# Fitting a minibinder to a MULE transposase domain

How does a small helical protein cover a surface where aromatic rings, methionines and prolines lie among charged side chains? It has to shield nonpolar groups from water while leaving polar ones a partner or access to solvent. Here that surface belongs to a MULE transposase domain-containing protein from the grasses (Poaceae), and the binder has 77 residues in three helices.

Target sequence: VQVTVLVDQHDCISSSRVKTITPSQNWVASKAVSILRDSPSMGAKELQKKLHEEHSVIISYDTVWMGKEKALAEVYGKWEESFEMLYRWKAEVLKRSPGSVVEIEVLEIDGNVYFHQFFSALKPCIDGFLEGCRPHLSIDSTALNGRWNGHLASATTVDGHNWMYPLSFGFIASETENNWTWFMNQLKKAIGDPPLLAVCTDACKGLENAVKNVFPNAEQRECFYHLMKNFV

Starting binder: GLEENMKIFERNFSDGYNDAYDAAEKSDDPEKVFFDFLDKLLAEYAKATSPEDRARILFLFHALAEAFVMFILDMMR

Every structure and binding outcome here is a computer prediction, with nothing measured. Each mutant is made from the reference, the best binder so far, and compared with it. Mutated positions always belong to the binder.

## Mutant 1

Is H to T at position 62 a help, a hindrance or neither? A help to predicted binding, and this mutant becomes the reference.

On helix 3, the histidine lies against target P166, S168 and F169, whereas threonine keeps only P166. Binder L2 also reaches target Y225. Since position 62 does better while touching less, a compact side chain may fit here more comfortably than a ring.

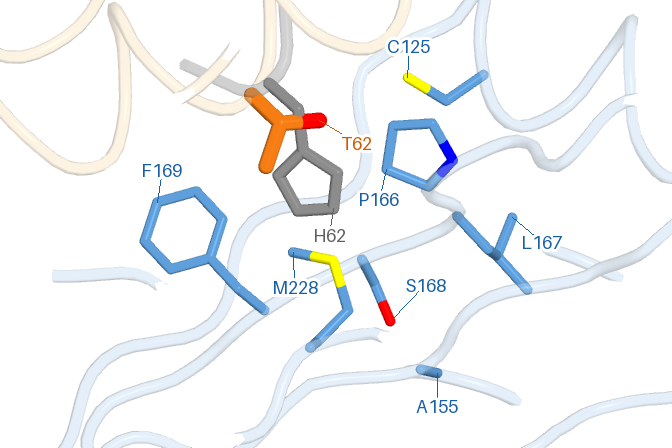
H to T at position 62, with the old side chain gray, the new one orange, and target residues including P166, S168 and F169 blue. The close-ups each come from a single predicted structure, whose polar contacts are dashed; the text counts only contacts that most of the models share.

## Mutant 2

Do F to M at position 59 and A to V at position 65 make a weaker binder? Not weaker, just about equivalent in the prediction, so the reference stays.

Methionine gives up target M164 and Y165 and only grazes P166. Further along helix 3, valine adds target W89 and F118 to alanine's contact with F169. The effects may cancel, or both may be small.

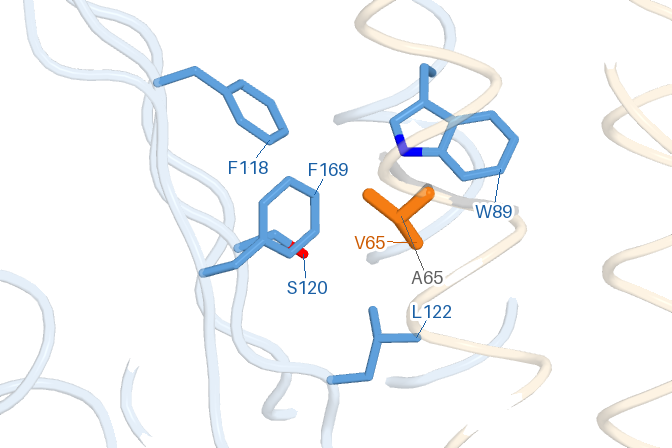
A to V at position 65, beside target W89, F118 and F169.

## Mutant 3

Should L to I at position 38, L to V at 58, I to R at 72 and L to M at 73 count as a downgrade? Yes, a large predicted downgrade, and none is kept.

Arginine hydrogen-bonds to the backbone of target E81 but loses S82 and L86. Methionine lets go of target F115 and F171, valine loses P124, and isoleucine adds W89. Placing a charge at the largely nonpolar contact of position 72 is a plausible cost, though no mutation is isolated.

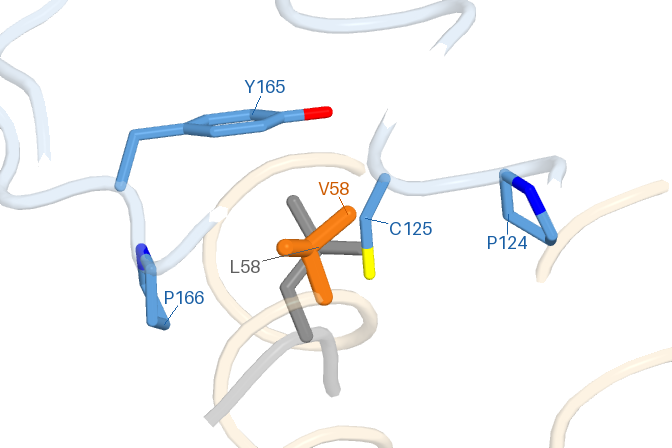
L to V at position 58, beside target P124, C125, Y165 and P166.

## Mutant 4

With N to Y at position 5, F to A at 35, L to M at 58 and F to I at 68, would binding suffer? No, it is expected to hold steady, and the reference is unchanged.

Tyrosine moves a backbone hydrogen bond from target N162 to M164. Alanine retains little of the ring's contact with target W89, E92 and R96, methionine loses P124 and P166, and isoleucine loses M85. New contacts, including binder F34 with target W89, may compensate.

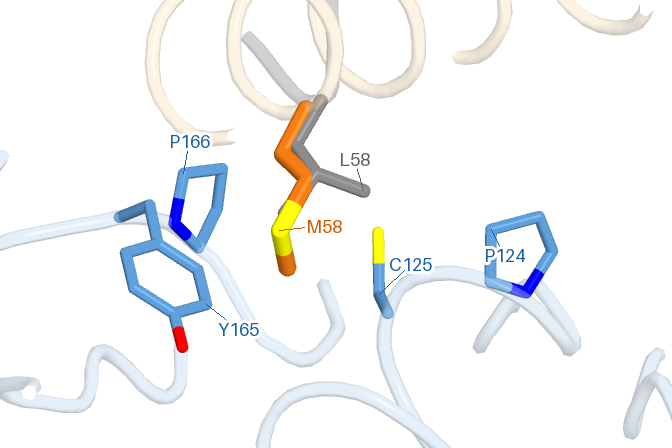
L to M at position 58, near target P124, C125, Y165 and P166.

## Mutant 5

Any binding penalty from L to A at position 58 with I to V at position 72? None; the prediction is a bonus, and both are carried forward.

Alanine loses target P124 and C125 but stays against Y165 and P166. Valine meets target S82, M85 and L86, just as isoleucine does. Trimming helix 3 might let it settle differently, as binder P51 now reaches target H161 and binder F68 reaches target L86. Neither mutation can take the credit alone.

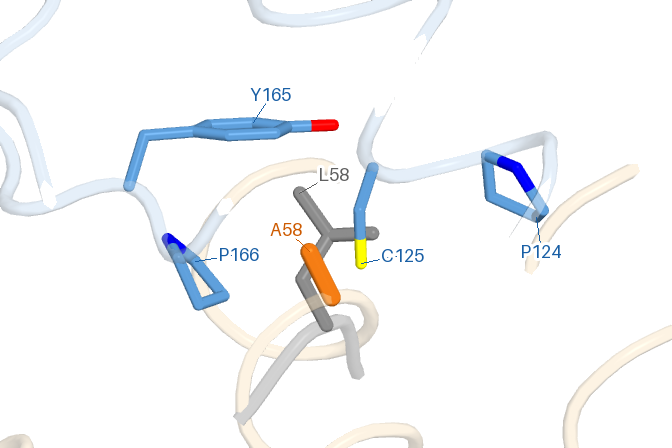
L to A at position 58, with target P124, C125, Y165 and P166.

## Mutant 6

What is the verdict on F to T at position 59: help, hindrance or neither? A help to computed binding, and threonine joins the reference.

Phenylalanine spans target M164, Y165 and P166, while threonine touches only the proline. On helix 1, binder F9 shifts from target W163 to P166, and binder I8 picks up W163. Removing the ring may make room for that helix, although methionine, which also sheds these contacts in mutant 2, brings no net gain there.

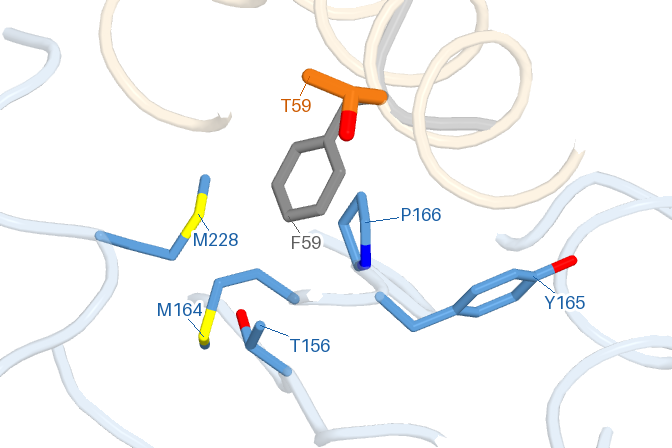
F to T at position 59, beside target M164, Y165 and P166.

## Mutant 7

Does P to S at position 51 weaken the binder? No, its modelled binding is equivalent, and the reference keeps proline.

Both residues touch target H161 from the beginning of helix 3. That contact seems to need neither proline's rigid ring nor serine's hydroxyl.

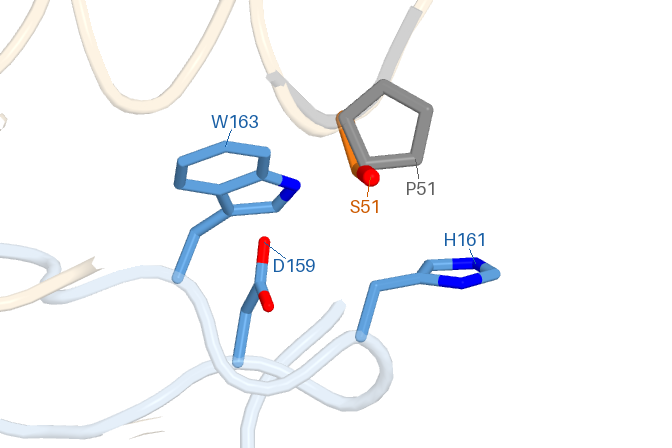
P to S at position 51, near target D159, H161 and W163.

## Mutant 8

Is L to F at position 2 with E to Q at position 66 a downgrade? No, it is predicted to be a lateral move, and neither is adopted.

Position 2 trades target V158 and N162 for M164 and Y225. Glutamine rests against target L152 and F169 as glutamate does, suggesting that this contact does not depend on a negative charge.

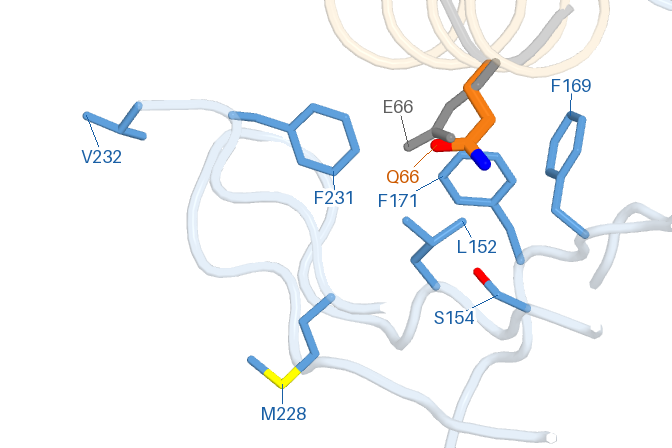
E to Q at position 66, with target L152, F169 and F171.

## Mutant 9

Would binding suffer from Y to F at position 45, A to L at 55, T to I at 62 and F to M at 68? Yes, predicted binding suffers, so the reference stands.

Positions 45, 55 and 68 keep their partners. Isoleucine extends beyond target P166 to C125, S168 and F169, resembling the earlier histidine. Elsewhere, binder L38, P51 and E52 lose target R96, H161 and W163, respectively. Added bulk at 55 or 62 may displace the binder, but the causes cannot be separated.

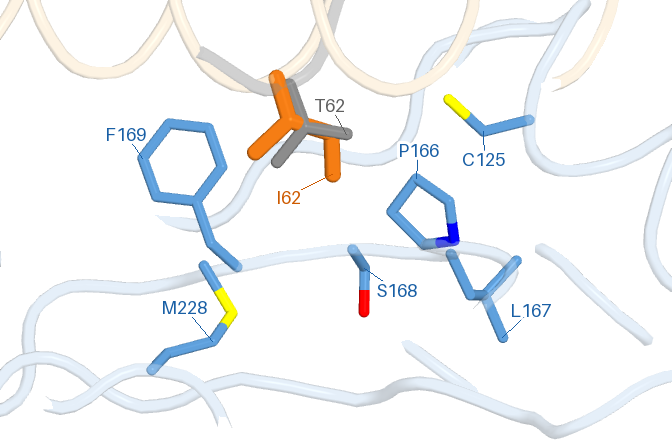
T to I at position 62, beside target C125, P166, S168 and F169.

## Mutant 10

Is there a penalty for F to L at position 61, L to Q at 64, A to R at 65 and F to L at 68? Yes, a computed binding penalty, and the set is dropped.

Arginine reaches much further than alanine, hydrogen-bonding to target S120 and the backbone of F169. However, glutamine leaves target W89, and position 68 loses M85 and L86; position 61 keeps its partners. The new bonds may not repay lost nonpolar contact and the cost of taking arginine out of water.

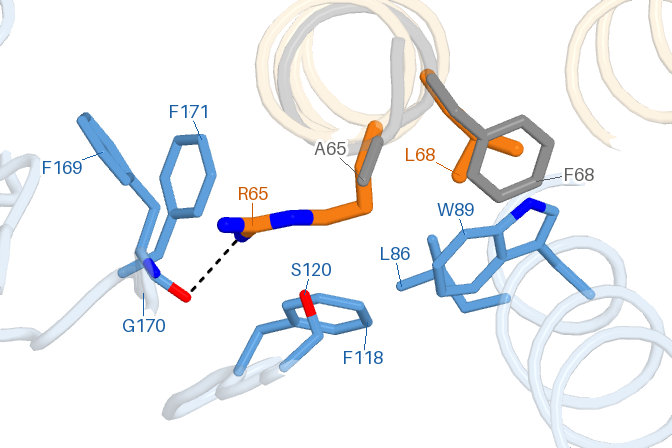
A to R at position 65 and F to L at position 68, with target L86, W89, S120 and F169.

## Mutant 11

Do F to R at position 9, A to K at 55, T to F at 59 and V to M at 72 help, hinder or do neither? They greatly hinder predicted binding, and none is retained.

Arginine keeps target M164 but loses P166 and M228. Lysine gives up target W163 and forms a salt bridge with D159, while methionine keeps valine's partners. Phenylalanine regains target M164 but reverses the favorable mutation of mutant 6. That reversal and the charge at position 9 are likely contributors.

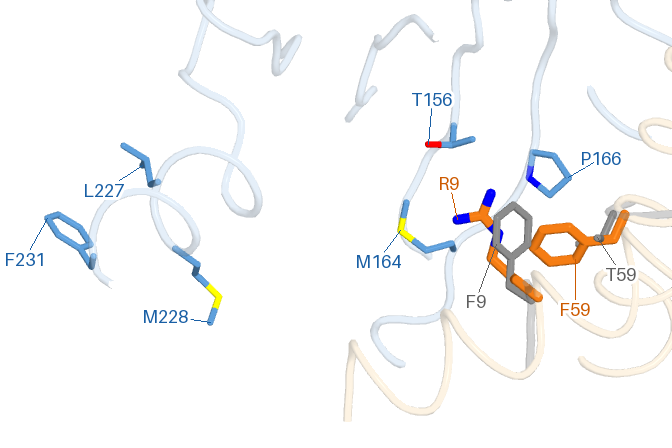
F to R at position 9 and T to F at position 59, near target M164, P166 and M228.

## Mutant 12

Is the binder weaker with F to L at position 35, P to S at 51, A to L at 58 and F to L at 61? Not weaker; it is predicted to be stronger, and all four enter the reference.

Position 35 still meets target W89 and E92, and position 51 still meets H161. Leucine at 58 recovers target P124 and C125, while leucine at 61 only brushes L122 and P124, where the ring makes fuller contact. Binder F34 gains target W89. Serine alone is neutral in mutant 7, so the benefit probably involves the leucines, in unknown shares.

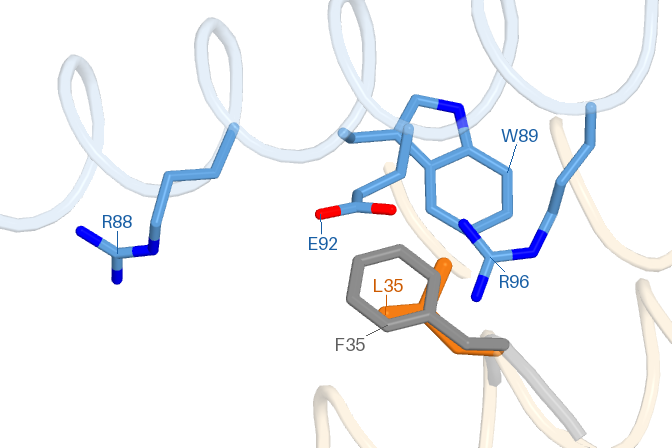
F to L at position 35, beside target W89, E92 and R96.

## Mutant 13

Should E to K at position 3 be considered a downgrade? No, essentially a sideways step in the model, and glutamate stays.

Neither side chain makes lasting contact with the target from this spot on helix 1, which probably explains why reversing the charge matters so little.

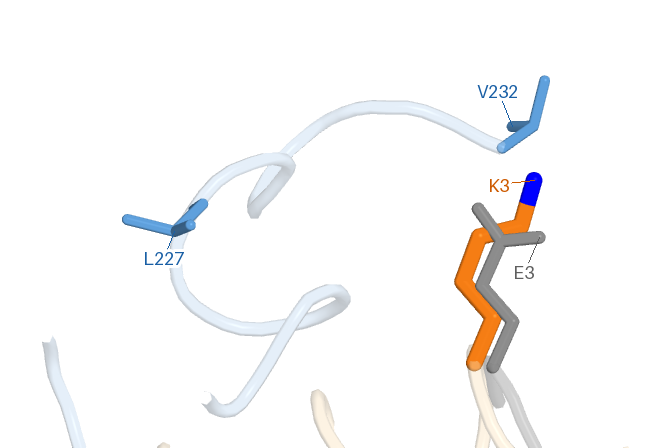
E to K at position 3, with target L227 and V232.

## Mutant 14

If M to F at position 6 and F to M at position 68 were made, would binding suffer? No, computed binding holds steady, and the reference remains.

The new ring at 6 keeps target M164 and adds Y225. Methionine at 68 holds target M85 and W89 but loses L86. Both positions stay nonpolar, which may be enough to preserve their roles.

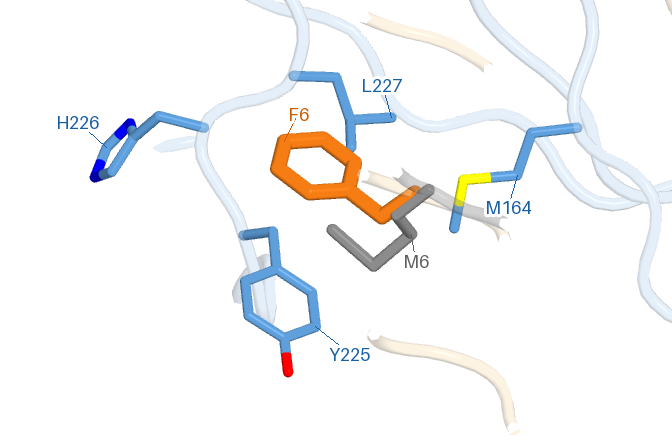
M to F at position 6, near target M164 and Y225.

## Mutant 15

Any cost from F to I at position 13, L to Q at 42, L to F at 61 and M to I at 76? Yes, a cost in predicted binding, and they are left behind.

Position 13 nearly loses target P166. Glutamine adds a hydrogen bond to the backbone of target R96, and positions 61 and 76 sit more firmly against target L122 and G77, respectively. Yet binder F34, L38 and D39 lose close contact with target W89, V93 and R96, so a loosened helix 2 may outweigh those gains.

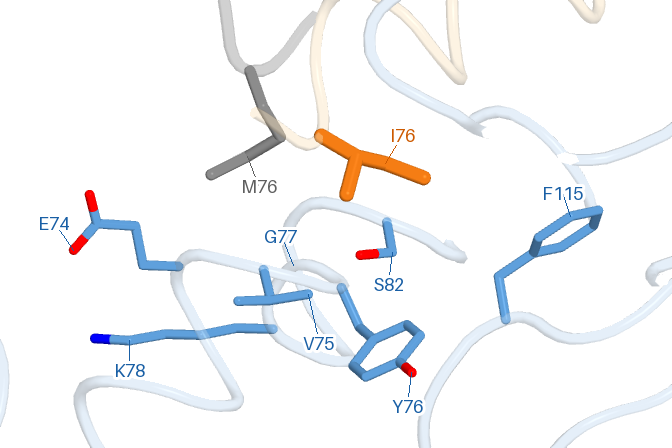
M to I at position 76, beside target Y76, G77 and K78.

## Mutant 16

Is L to K at position 73 a help, a hindrance or neither? Neither, really, for predicted binding, so leucine stays.

Both residues lie against target F115, W148 and F171. Lysine's hydrocarbon stem can plausibly stand in for leucine along these rings while its charged tip stays near water.

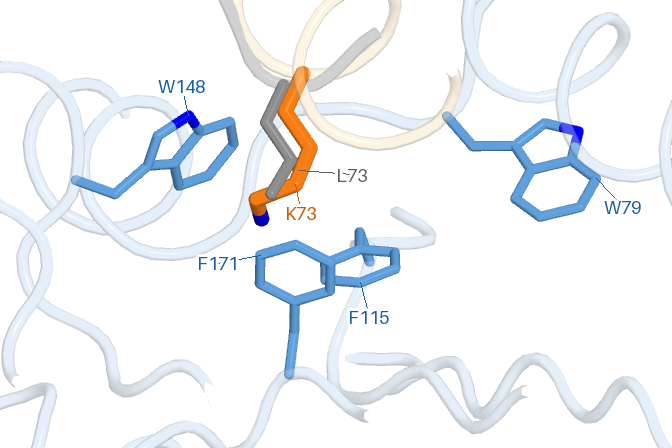
L to K at position 73, with target F115, W148 and F171.

## What does this target want from a binder?

The best design is mutant 12, predicted to bind far better than the start. It carries F to L at positions 35 and 61, P to S at 51, F to T at 59, H to T at 62 and I to V at 72.

Final binder: GLEENMKIFERNFSDGYNDAYDAAEKSDDPEKVFLDFLDKLLAEYAKATSSEDRARILTLLTALAEAFVMFVLDMMR

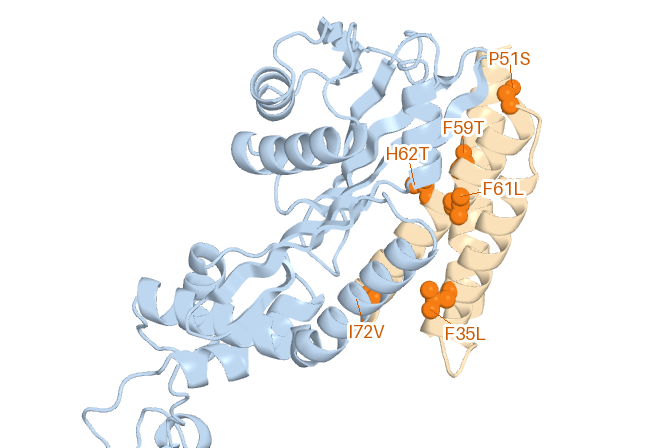
The final complex, with the target pale blue, the binder pale orange and side chains that differ from the start as orange spheres.

The predictions favor a mostly nonpolar interface centered on helix 3. The clearest preferences, each tested alone, are for threonine over the original rings at binder positions 59 and 62, beside target P166. Further along, binder F68 and V72 cover target M85 and L86, while binder A65, V69 and L73 meet the aromatic patch around target F169 and F171. Alanine and leucine at 58 each appear in an improved mutant, so the best size there may depend on its neighbors.

The other helices supply support. Binder F9 and F13 lie against target P166, binder F34, L35 and L38 surround target W89, and binder E31 and D39 form salt bridges with target R88 and R96. Positions 3 and 73 tolerate lysine, and 51 accepts proline or serine.

The predictions disfavor combinations that put arginine at 9, 65 or 72, restore bulk at 59 or 62, or loosen helix 2, although those combinations leave individual blame uncertain. Each comes out worse despite some new contact, so what the predictions favor is a comfortable fit across all three helices over extra reach from any one side chain.